Designing a minibinder against FwdD

This site on FwdD from Methanocaldococcus jannaschii asks a binder to cover a patch of methionine, proline, tyrosine and branched aliphatic side chains while accommodating the charged groups and polar loops around it. The starting design, a 94-residue minibinder, meets it mainly with helices 1 and 4. All structures and changes in binding described here come from computation, not from measurement.

Target sequence: MKFFLNTGRTIWQGEAMEAGKNLDLYVKAAGVVYINEEDMEKLGVKEGDKVKVKSEYGEVVVYVKKATERMPEGMIYIPMGPWANCVVKPDTHSTGMPTFKGYPGFYVEVEKTDEEFLDMRSLMRKKYIEAVE

Starting binder sequence: HHMSPEEREREFRRLKRIFLDFLNFFIDFLQMEQGLSDEHPDIRYTRSLKEELKTANREEMKGIIREMMALSKTYFSDMVPLFLEYKRKLLKRL

The predicted pose of the binder on its target:
């Protein structure tokens, strides 16, 4: 299914940064995608399930979290961080602030998956170290 | 066994692209793991290394790799073996 991906720093990102000193809480805060309840039903997912998010820049597996009622249908949010950076345009890594006044979001494909979630160590190995050969 | 000058230049540009992408990931690592703001001296320093890398020659790139290792030892002591593996792979090809 096609969704409009938003990523960056928001009030949700503030919670993720506060959790970032505990790795397990950090993964729960940043290795996630927020999806509204109606779109979760269309995807056949529940909170805690995994989805693959795919763009022209790459793909990433993230855990589903239920978005607040203010999240529009057809929109998803991934907190700024290593998982979001797998699917965003590379030069947006350096700005880190796309959301405070209208955001430079883009469309992605989303599907339920049983593929492994990659923690930061596994991302480092698979996305960066193995690329050297 | 010997690469042509053109092949060596292409490989150097490929390795530089890979390391640039890694420095972006490393900045995210610092900010998310350690809660460091954009104004933190080590974030600003790592961003300055990334900018220097864009025009770096081989010897300058090796220096930047060593600086990344110093930061990794300061902030990620449990992951130092993983960063050492990366350093070894890069230096072997430079």
């Amino acid at each position: 299914m096609k969704f409009f991906l938003n990523t960056g720093r928001t009030i949700w990102q503030g919670e993720a940064m506060e959790a970032g000193k505990n790795l397990d809480l950090y993964v729960k805060a940043a290795g996630v995608v927020y999806i509204n309840e109606e779109d979760m039903e269309k995807l056949g997912v529940k909170e805690g399930d995994k989805v693959k998010v795919k763009s022209e820049y790459g793909e990433v597996v993230v855990y589903v979290k239920k978005a607040t009622e203010r999240m529009p249908e057809g929109m998803i949010y991934i907190p700024m961080g290593p998982w979001a950076n797998c699917v965003v345009k590379p030069d947006t890594h350096s700005t880190g602030m796309p959301t405070f006044k209208g955001y430079p979001g883009f469309y992605v494909e989303v599907e339920k998956t049983d593929e492994e979630f990659l923690d930061m160590r596994s991302l480092m190995r698979k996305k960066y170290i193995e690329a050297v050969e | 066994h010997h690469m042509s000058p053109e092949e060596r230049e292409r490989e150097f540009r490929r390795l530089k692209r890979i390391f640039l992408d890694f420095l972006n990931f490393f900045i995210d690592f610092l900010q998310m793991e350690q809660g460091l703001s954009d104004e933190h001296p080590d974030i600003r320093y790592t961003r300055s290394l990334k900018e220097e890398l864009k025009t770096a020659n081989r010897e300058e790139m090796k220096g930047i790799i060593r600086e990344m290792m110093a930061l990794s030892k300061t902030y990620f002591s449990d992951m130092v073996p993983l960063f050492l593996e990366y350093k070894r792979k890069l230096l072997k090809r430079l």

Each step mutates the parent, meaning the best binder so far.

The first step is Phe22→Tyr in helix 1, where the phenylalanine lies against target Met124 and Tyr128. Predicted binding is about the same, and the parent stays. The tyrosine keeps only Met124, the binder shifts, and its Arg14 loses hydrogen bonds to the target backbone. New contacts with a target loop may offset these losses.

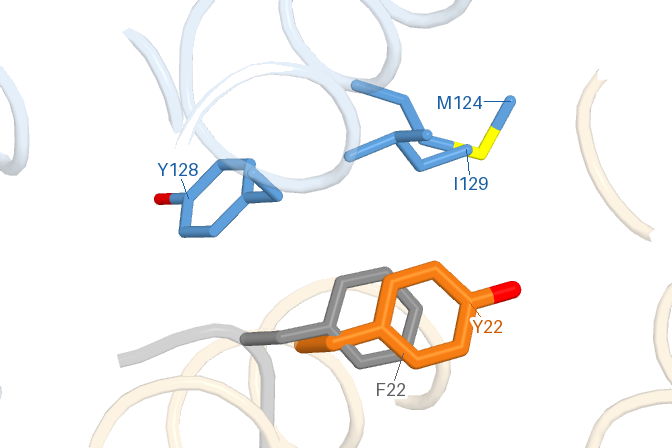
Phe22→Tyr is shown with the old side chain gray, the new one orange, and target Met124, Tyr128 and Ile129 blue. Each close-up shows one of several predicted models, with close polar atoms joined by dashes; a bond that most other predictions lack is treated as absent in the text.

Tyr86→Phe removes a hydroxyl from a helix 4 ring that rests on target Ile129 and Val132. The mutant is predicted to bind more tightly and becomes the parent. Phe86 keeps both contacts and adds target Tyr128, while binder Met79 reaches target Met124. A wholly nonpolar ring probably suits this hydrophobic stretch because it has no hydroxyl to strip of water.

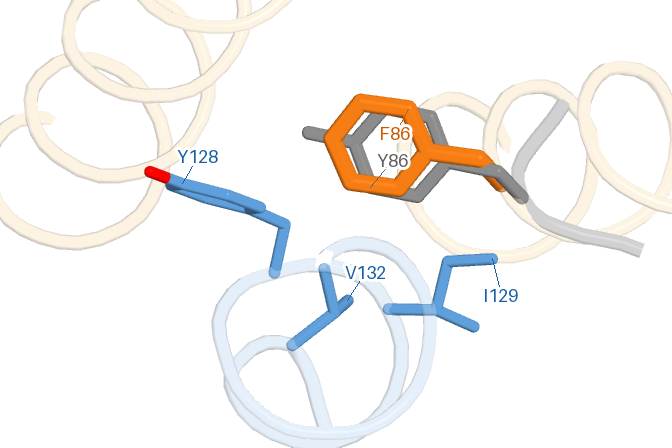
Tyr86→Phe is shown with target Tyr128, Ile129 and Val132.

Phe25→Leu + Asp28→Ser alters helix 1. Phe25 spans target Pro82, Met120, Leu123, Met124 and Tyr128, while Asp28 touches target Gly81 and Pro82 and hydrogen-bonds to Asn85. Predicted binding is probably weaker, so the pair is dropped. In a shifted pose, Leu25 misses Met120 and Leu123, and Ser28 retains only Gly81. Either the reduced packing or the lost hydrogen bond could be responsible.

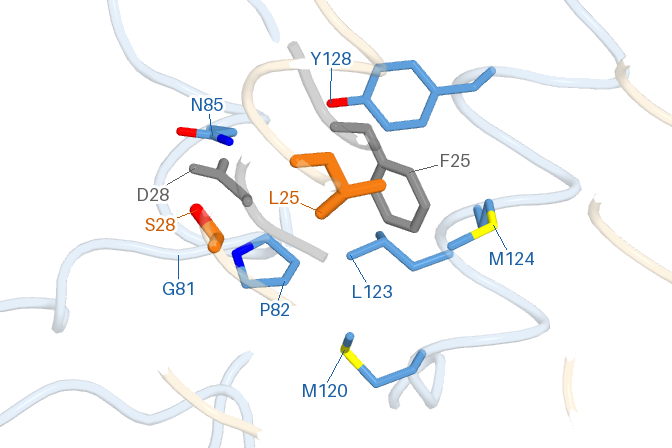
Phe25→Leu + Asp28→Ser appears with target Gly81, Pro82, Asn85, Met120, Leu123, Met124 and Tyr128.

Glu85→Thr replaces a helix 4 residue that forms a salt bridge with target Arg125 and leans on Ile129. The prediction hardly moves, and the parent is kept. Threonine loses the bridge and only grazes Ile129, suggesting that this ion pair adds little, as is common where water competes for the charges.

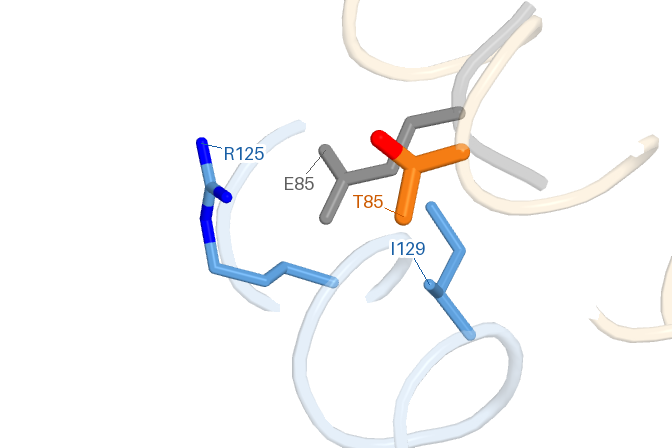
Glu85→Thr is drawn beside target Arg125 and Ile129.

In Glu33→Tyr + Leu82→Asp, the helix 1 glutamate only brushes target Gly20, Lys21 and Leu23, and the helix 4 leucine sits on target Met124 and Ile129. The pair is predicted to bind about as tightly as the parent and is not kept. Tyr33 reaches target Met120. Asp82 forms salt bridges with target Arg121 and Arg125, while binder Asp78 loses its own to Arg121. The new interactions may simply balance those given up.

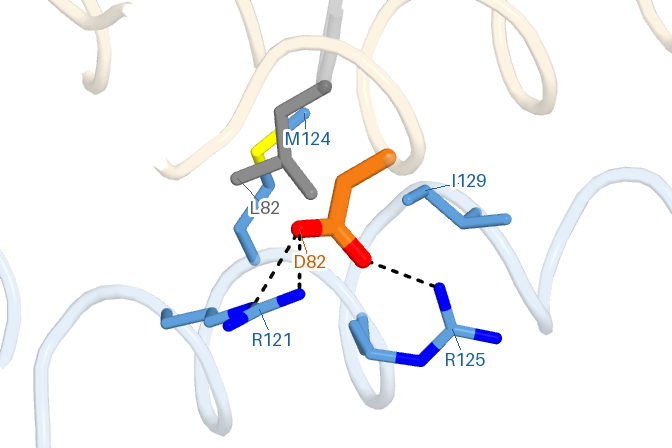
Leu82→Asp is shown among target Arg121, Met124, Arg125 and Ile129.

Gln31→His + Phe86→Tyr changes a helix 1 glutamine in faint contact with target Arg9 and Met17, and restores the hydroxyl to the ring on target Tyr128, Ile129 and Val132. The design is predicted, with some doubt, to bind more weakly and is set aside. His31 meets target Met17 and makes a backbone hydrogen bond to Tyr26. Tyr86 keeps the ring's partners. A cost from the hydroxyl would agree with the earlier step at 86, though it is not isolated here.

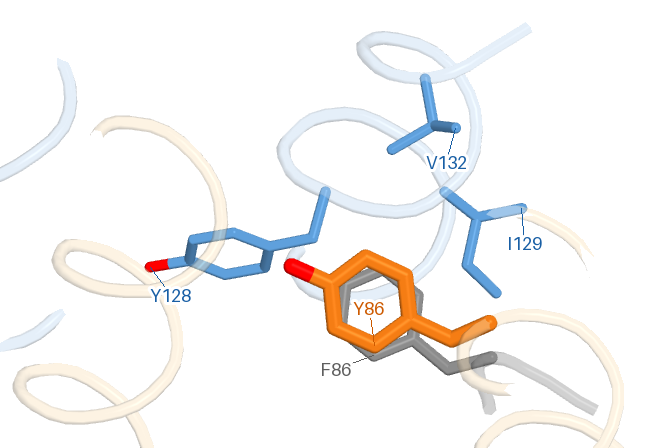
Phe86→Tyr appears with target Tyr128, Ile129 and Val132.

Asp21→Ser shortens and neutralizes a helix 1 side chain lying against target Tyr128. Tighter binding is predicted, and this design becomes the parent. Ser21 hydrogen-bonds to Tyr128 through both side chain and backbone, and also touches target Pro90. A small hydroxyl group likely fits beside the ring at less cost than a carboxylate, which needs more water around it.

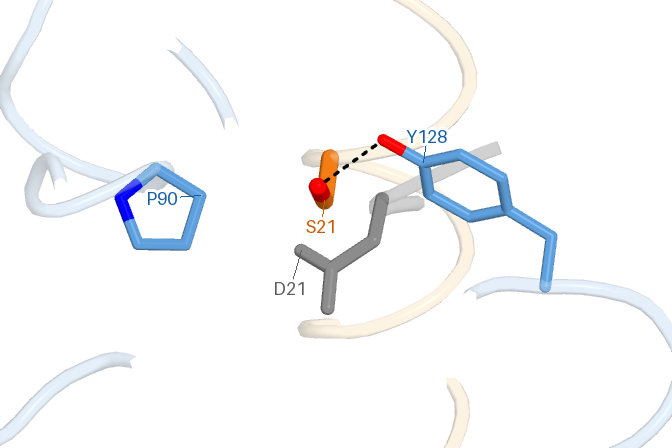
Asp21→Ser is drawn with target Pro90 and Tyr128.

Arg47→Asn falls in helix 2, where the arginine scarcely reaches target Thr95 and Gly96. With predicted binding essentially unchanged, the parent stands. Asparagine settles against Thr95, but this peripheral contact seems to be worth little.

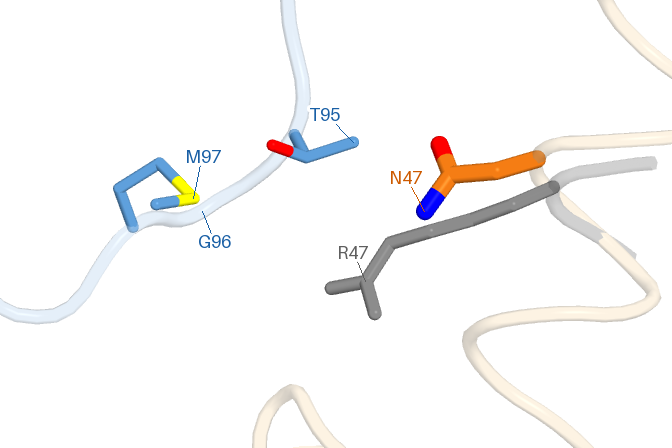
Arg47→Asn is shown near target Thr95, Gly96 and Met97.

Ile18→Glu puts a charge in helix 1 where isoleucine covers target Ala131 and Val132. The mutant is predicted to bind far more weakly and is discarded. Glutamate only skims Val132, the pose shifts, and the hydrogen bonds from binder Arg14 to target Ala131 and from binder Ser21 to target Tyr128 disappear. The isoleucine's nonpolar packing probably holds this part of the helix in register for its neighbors.

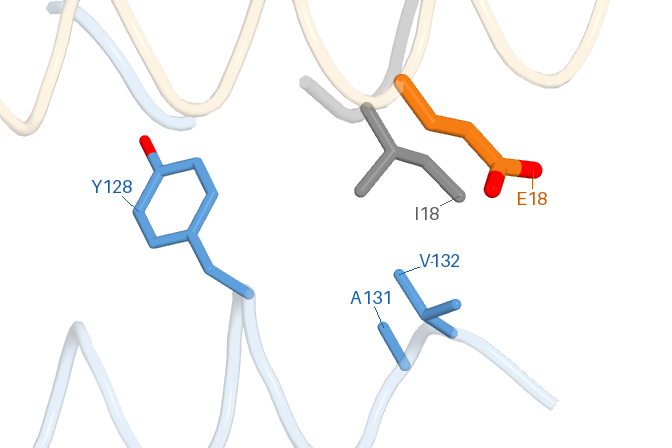
Ile18→Glu appears with target Tyr128, Ala131 and Val132.

Leu20→Met + Phe76→Asp changes a helix 1 leucine that just reaches target Pro90 and a loop phenylalanine with no consistent target contact. The pair is predicted to bind slightly more tightly, and both mutations pass into the parent. Met20 lies against target Pro90 and Asp91, while Asp76 still has no steady partner. The longer, flexible methionine is a plausible source of the gain, but an indirect effect of Asp76 cannot be excluded.

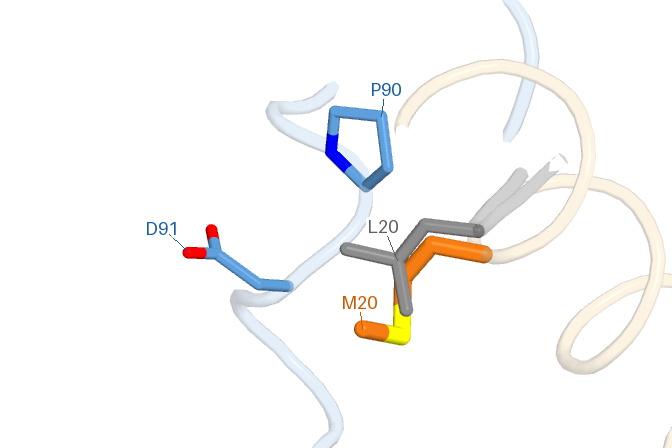
Leu20→Met is drawn beside target Pro90 and Asp91.

Met20→Tyr + Phe25→Ile replaces that methionine on target Pro90 and Asp91, along with the ring that bridges target Pro82 and the helix bearing Met124. Binding is predicted to be far weaker, and the parent remains. Tyr20 keeps Pro90 and hydrogen-bonds to Asp91, but Ile25 holds only target Pro82 and Tyr128, and binder Ser21 loses its backbone hydrogen bond. The shorter, branched isoleucine probably underfills the ring's space, though the tyrosine may share the blame.

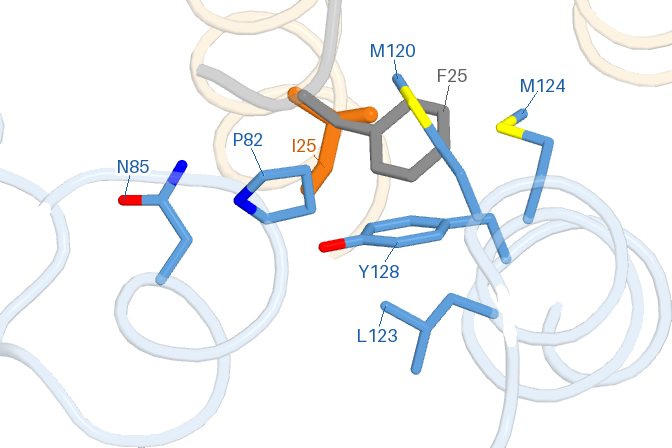
Phe25→Ile is shown with target Pro82, Asn85, Met120, Leu123, Met124 and Tyr128.

Ser21→Asp + Asp78→Glu exchanges the serine bonded to target Tyr128 and lengthens a loop residue paired with target Arg121. This design is predicted to bind more weakly and is not carried forward. Asp21 loses the hydrogen bonds and sits near target Asp91. Glu78 keeps the salt bridge but approaches target Asp24. Either repulsion may contribute, and the result fits the earlier preference for serine at 21.

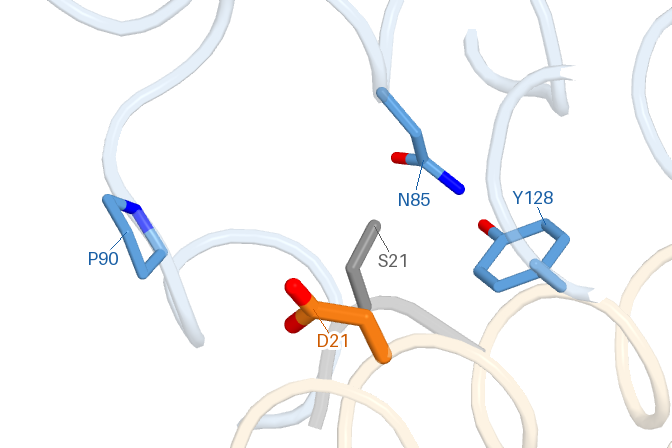
Ser21→Asp appears with target Asn85, Pro90 and Tyr128.

Phe22→Asp + Met32→Trp acts on helix 1, where Phe22 contacts target Met124 and Tyr128, and Met32 contacts target Tyr26, Pro82 and Trp83. No clear change in binding is predicted, so the parent stays. Asp22 retains Tyr128, while Trp32 retains Tyr26 and hydrogen-bonds to the backbone of target Met80. The effects may cancel, or position 22 may be tolerant, as its tyrosine variant also suggests.

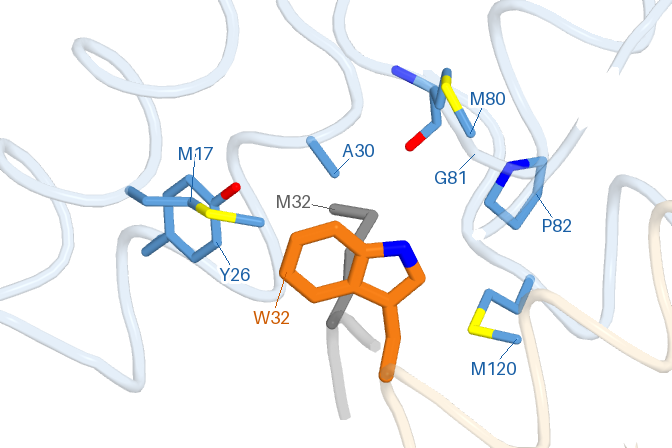
Met32→Trp is drawn with target residues including Tyr26, Met80 and Pro82.

Glu85→Leu removes a helix 4 charge that now lies on target Ile129 and close to the similarly charged Glu133. Predicted binding is level with the parent, which is retained. Leucine keeps the Ile129 contact without the repulsion. Taken with the threonine variant, this suggests that charge matters little here.

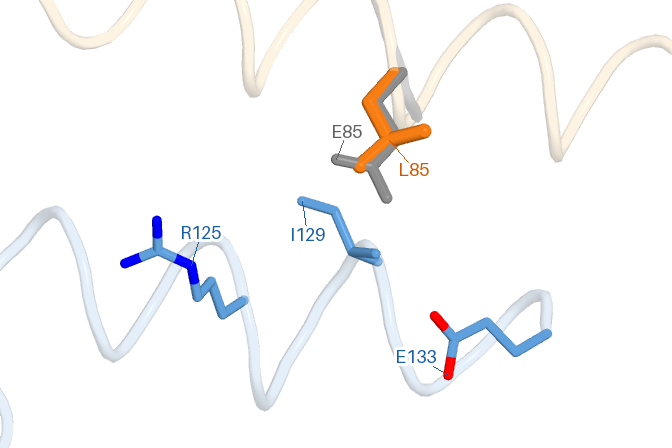
Glu85→Leu is shown with target Arg125, Ile129 and Glu133.

Phe25→Ser takes away the helix 1 ring that touches target Pro82, Met120, Leu123, Met124 and Tyr128. The prediction is for weaker binding, and phenylalanine stays. Serine hydrogen-bonds to Tyr128 and still meets Met124, but loses the other partners. This mutation isolates position 25, and implies that a new polar bond cannot replace the ring's broad nonpolar coverage.

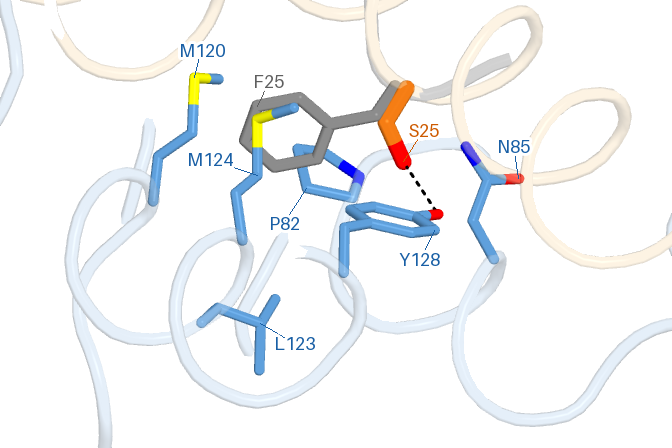
Phe25→Ser appears among target Pro82, Asn85, Met120, Leu123, Met124 and Tyr128.

Phe86→Val shrinks the helix 4 residue that now covers target Met124, Tyr128, Ile129 and Val132. The mutant is predicted to bind more weakly and is dropped. Valine reaches only Tyr128 and Ile129. Being nonpolar is apparently not enough, and the position also needs the reach to span successive turns of the target helix.

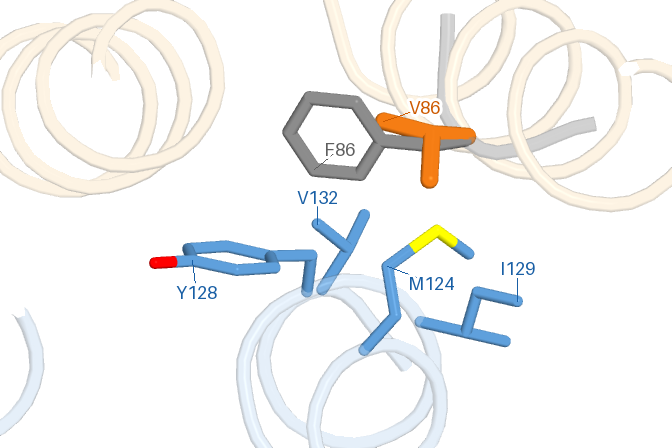
Phe86→Val is drawn with target Met124, Tyr128, Ile129 and Val132.

In Asn24→Tyr + Leu90→Val, the helix 1 asparagine hydrogen-bonds to the backbone of target Pro90, and the helix 4 leucine lightly touches target Val132. Weaker binding is predicted, leaving the parent in place. Tyr24 bonds instead to the backbone of target His93 and Ser94, and Val90 rests on Val132. Binder Met20 and Ser21 both lose Pro90, so the bulky ring may disturb its neighbors, although the two mutations are not tested separately.

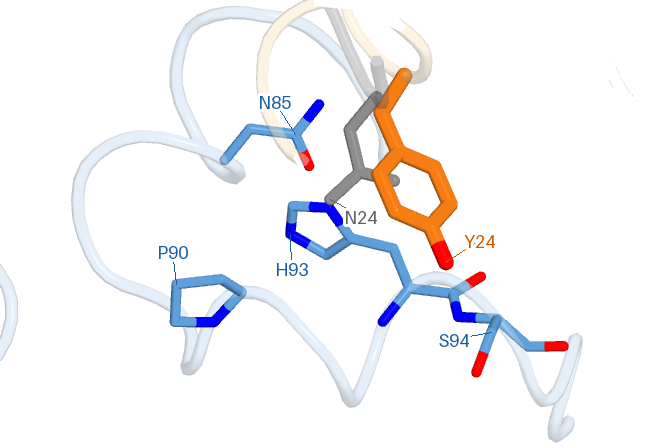
Asn24→Tyr is shown with target Asn85, Pro90, His93 and Ser94.

Arg47→Ser trims the helix 2 arginine, which in this parent lies against target Gly96. The mutant is predicted to bind about equally well and is not adopted. Serine keeps the contact and adds a hydrogen bond to the Gly96 backbone. Further polar contacts appear elsewhere, so the contacts alone do not explain the lack of gain.

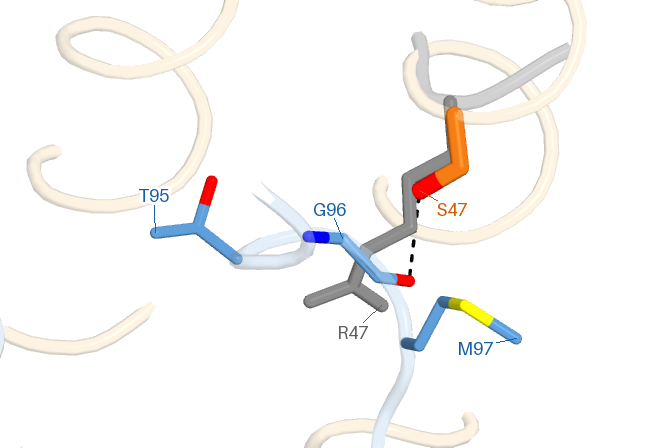
Arg47→Ser appears beside target Thr95, Gly96 and Met97.

The best design overall carries Leu20→Met + Asp21→Ser + Phe76→Asp + Tyr86→Phe. It is predicted to bind far more tightly than the starting design, and its interface is modelled with confidence.

Final binder sequence: HHMSPEEREREFRRLKRIFMSFLNFFIDFLQMEQGLSDEHPDIRYTRSLKEELKTANREEMKGIIREMMALSKTYDSDMVPLFLEFKRKLLKRL

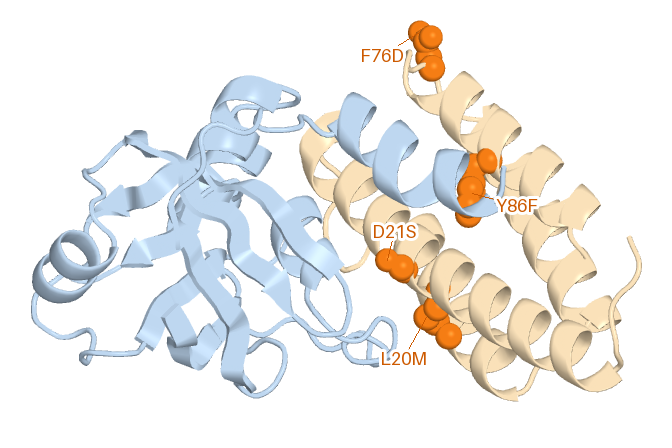
The final complex is shown with the target pale blue, the binder pale orange, and side chains that differ from the start as orange spheres.

The predictions favor a binder that covers the target helix from Met120 to Val132 with substantial nonpolar side chains. Binder positions 18, 25 and 86 carry this interface, with isoleucine at 18 over target Ala131 and Val132, phenylalanine at 25 reaching across to target Pro82, and phenylalanine at 86 along target Met124, Tyr128, Ile129 and Val132. Beside them, the predictions favor a small, neutral hydrogen-bonding residue at 21 for target Tyr128. With less certainty, they support methionine at 20 and asparagine at 24 against target Pro90.

The changes to avoid, by these predictions, are a negative charge at 18 or 21, smaller side chains at 25 or 86, and a hydroxyl on the ring at 86. Binder positions 22, 47 and 85 tolerate the substitutions tried, and extra polar contacts at the rim bring no clear predicted gain, so the nonpolar packing and the serine beside it are the features to preserve.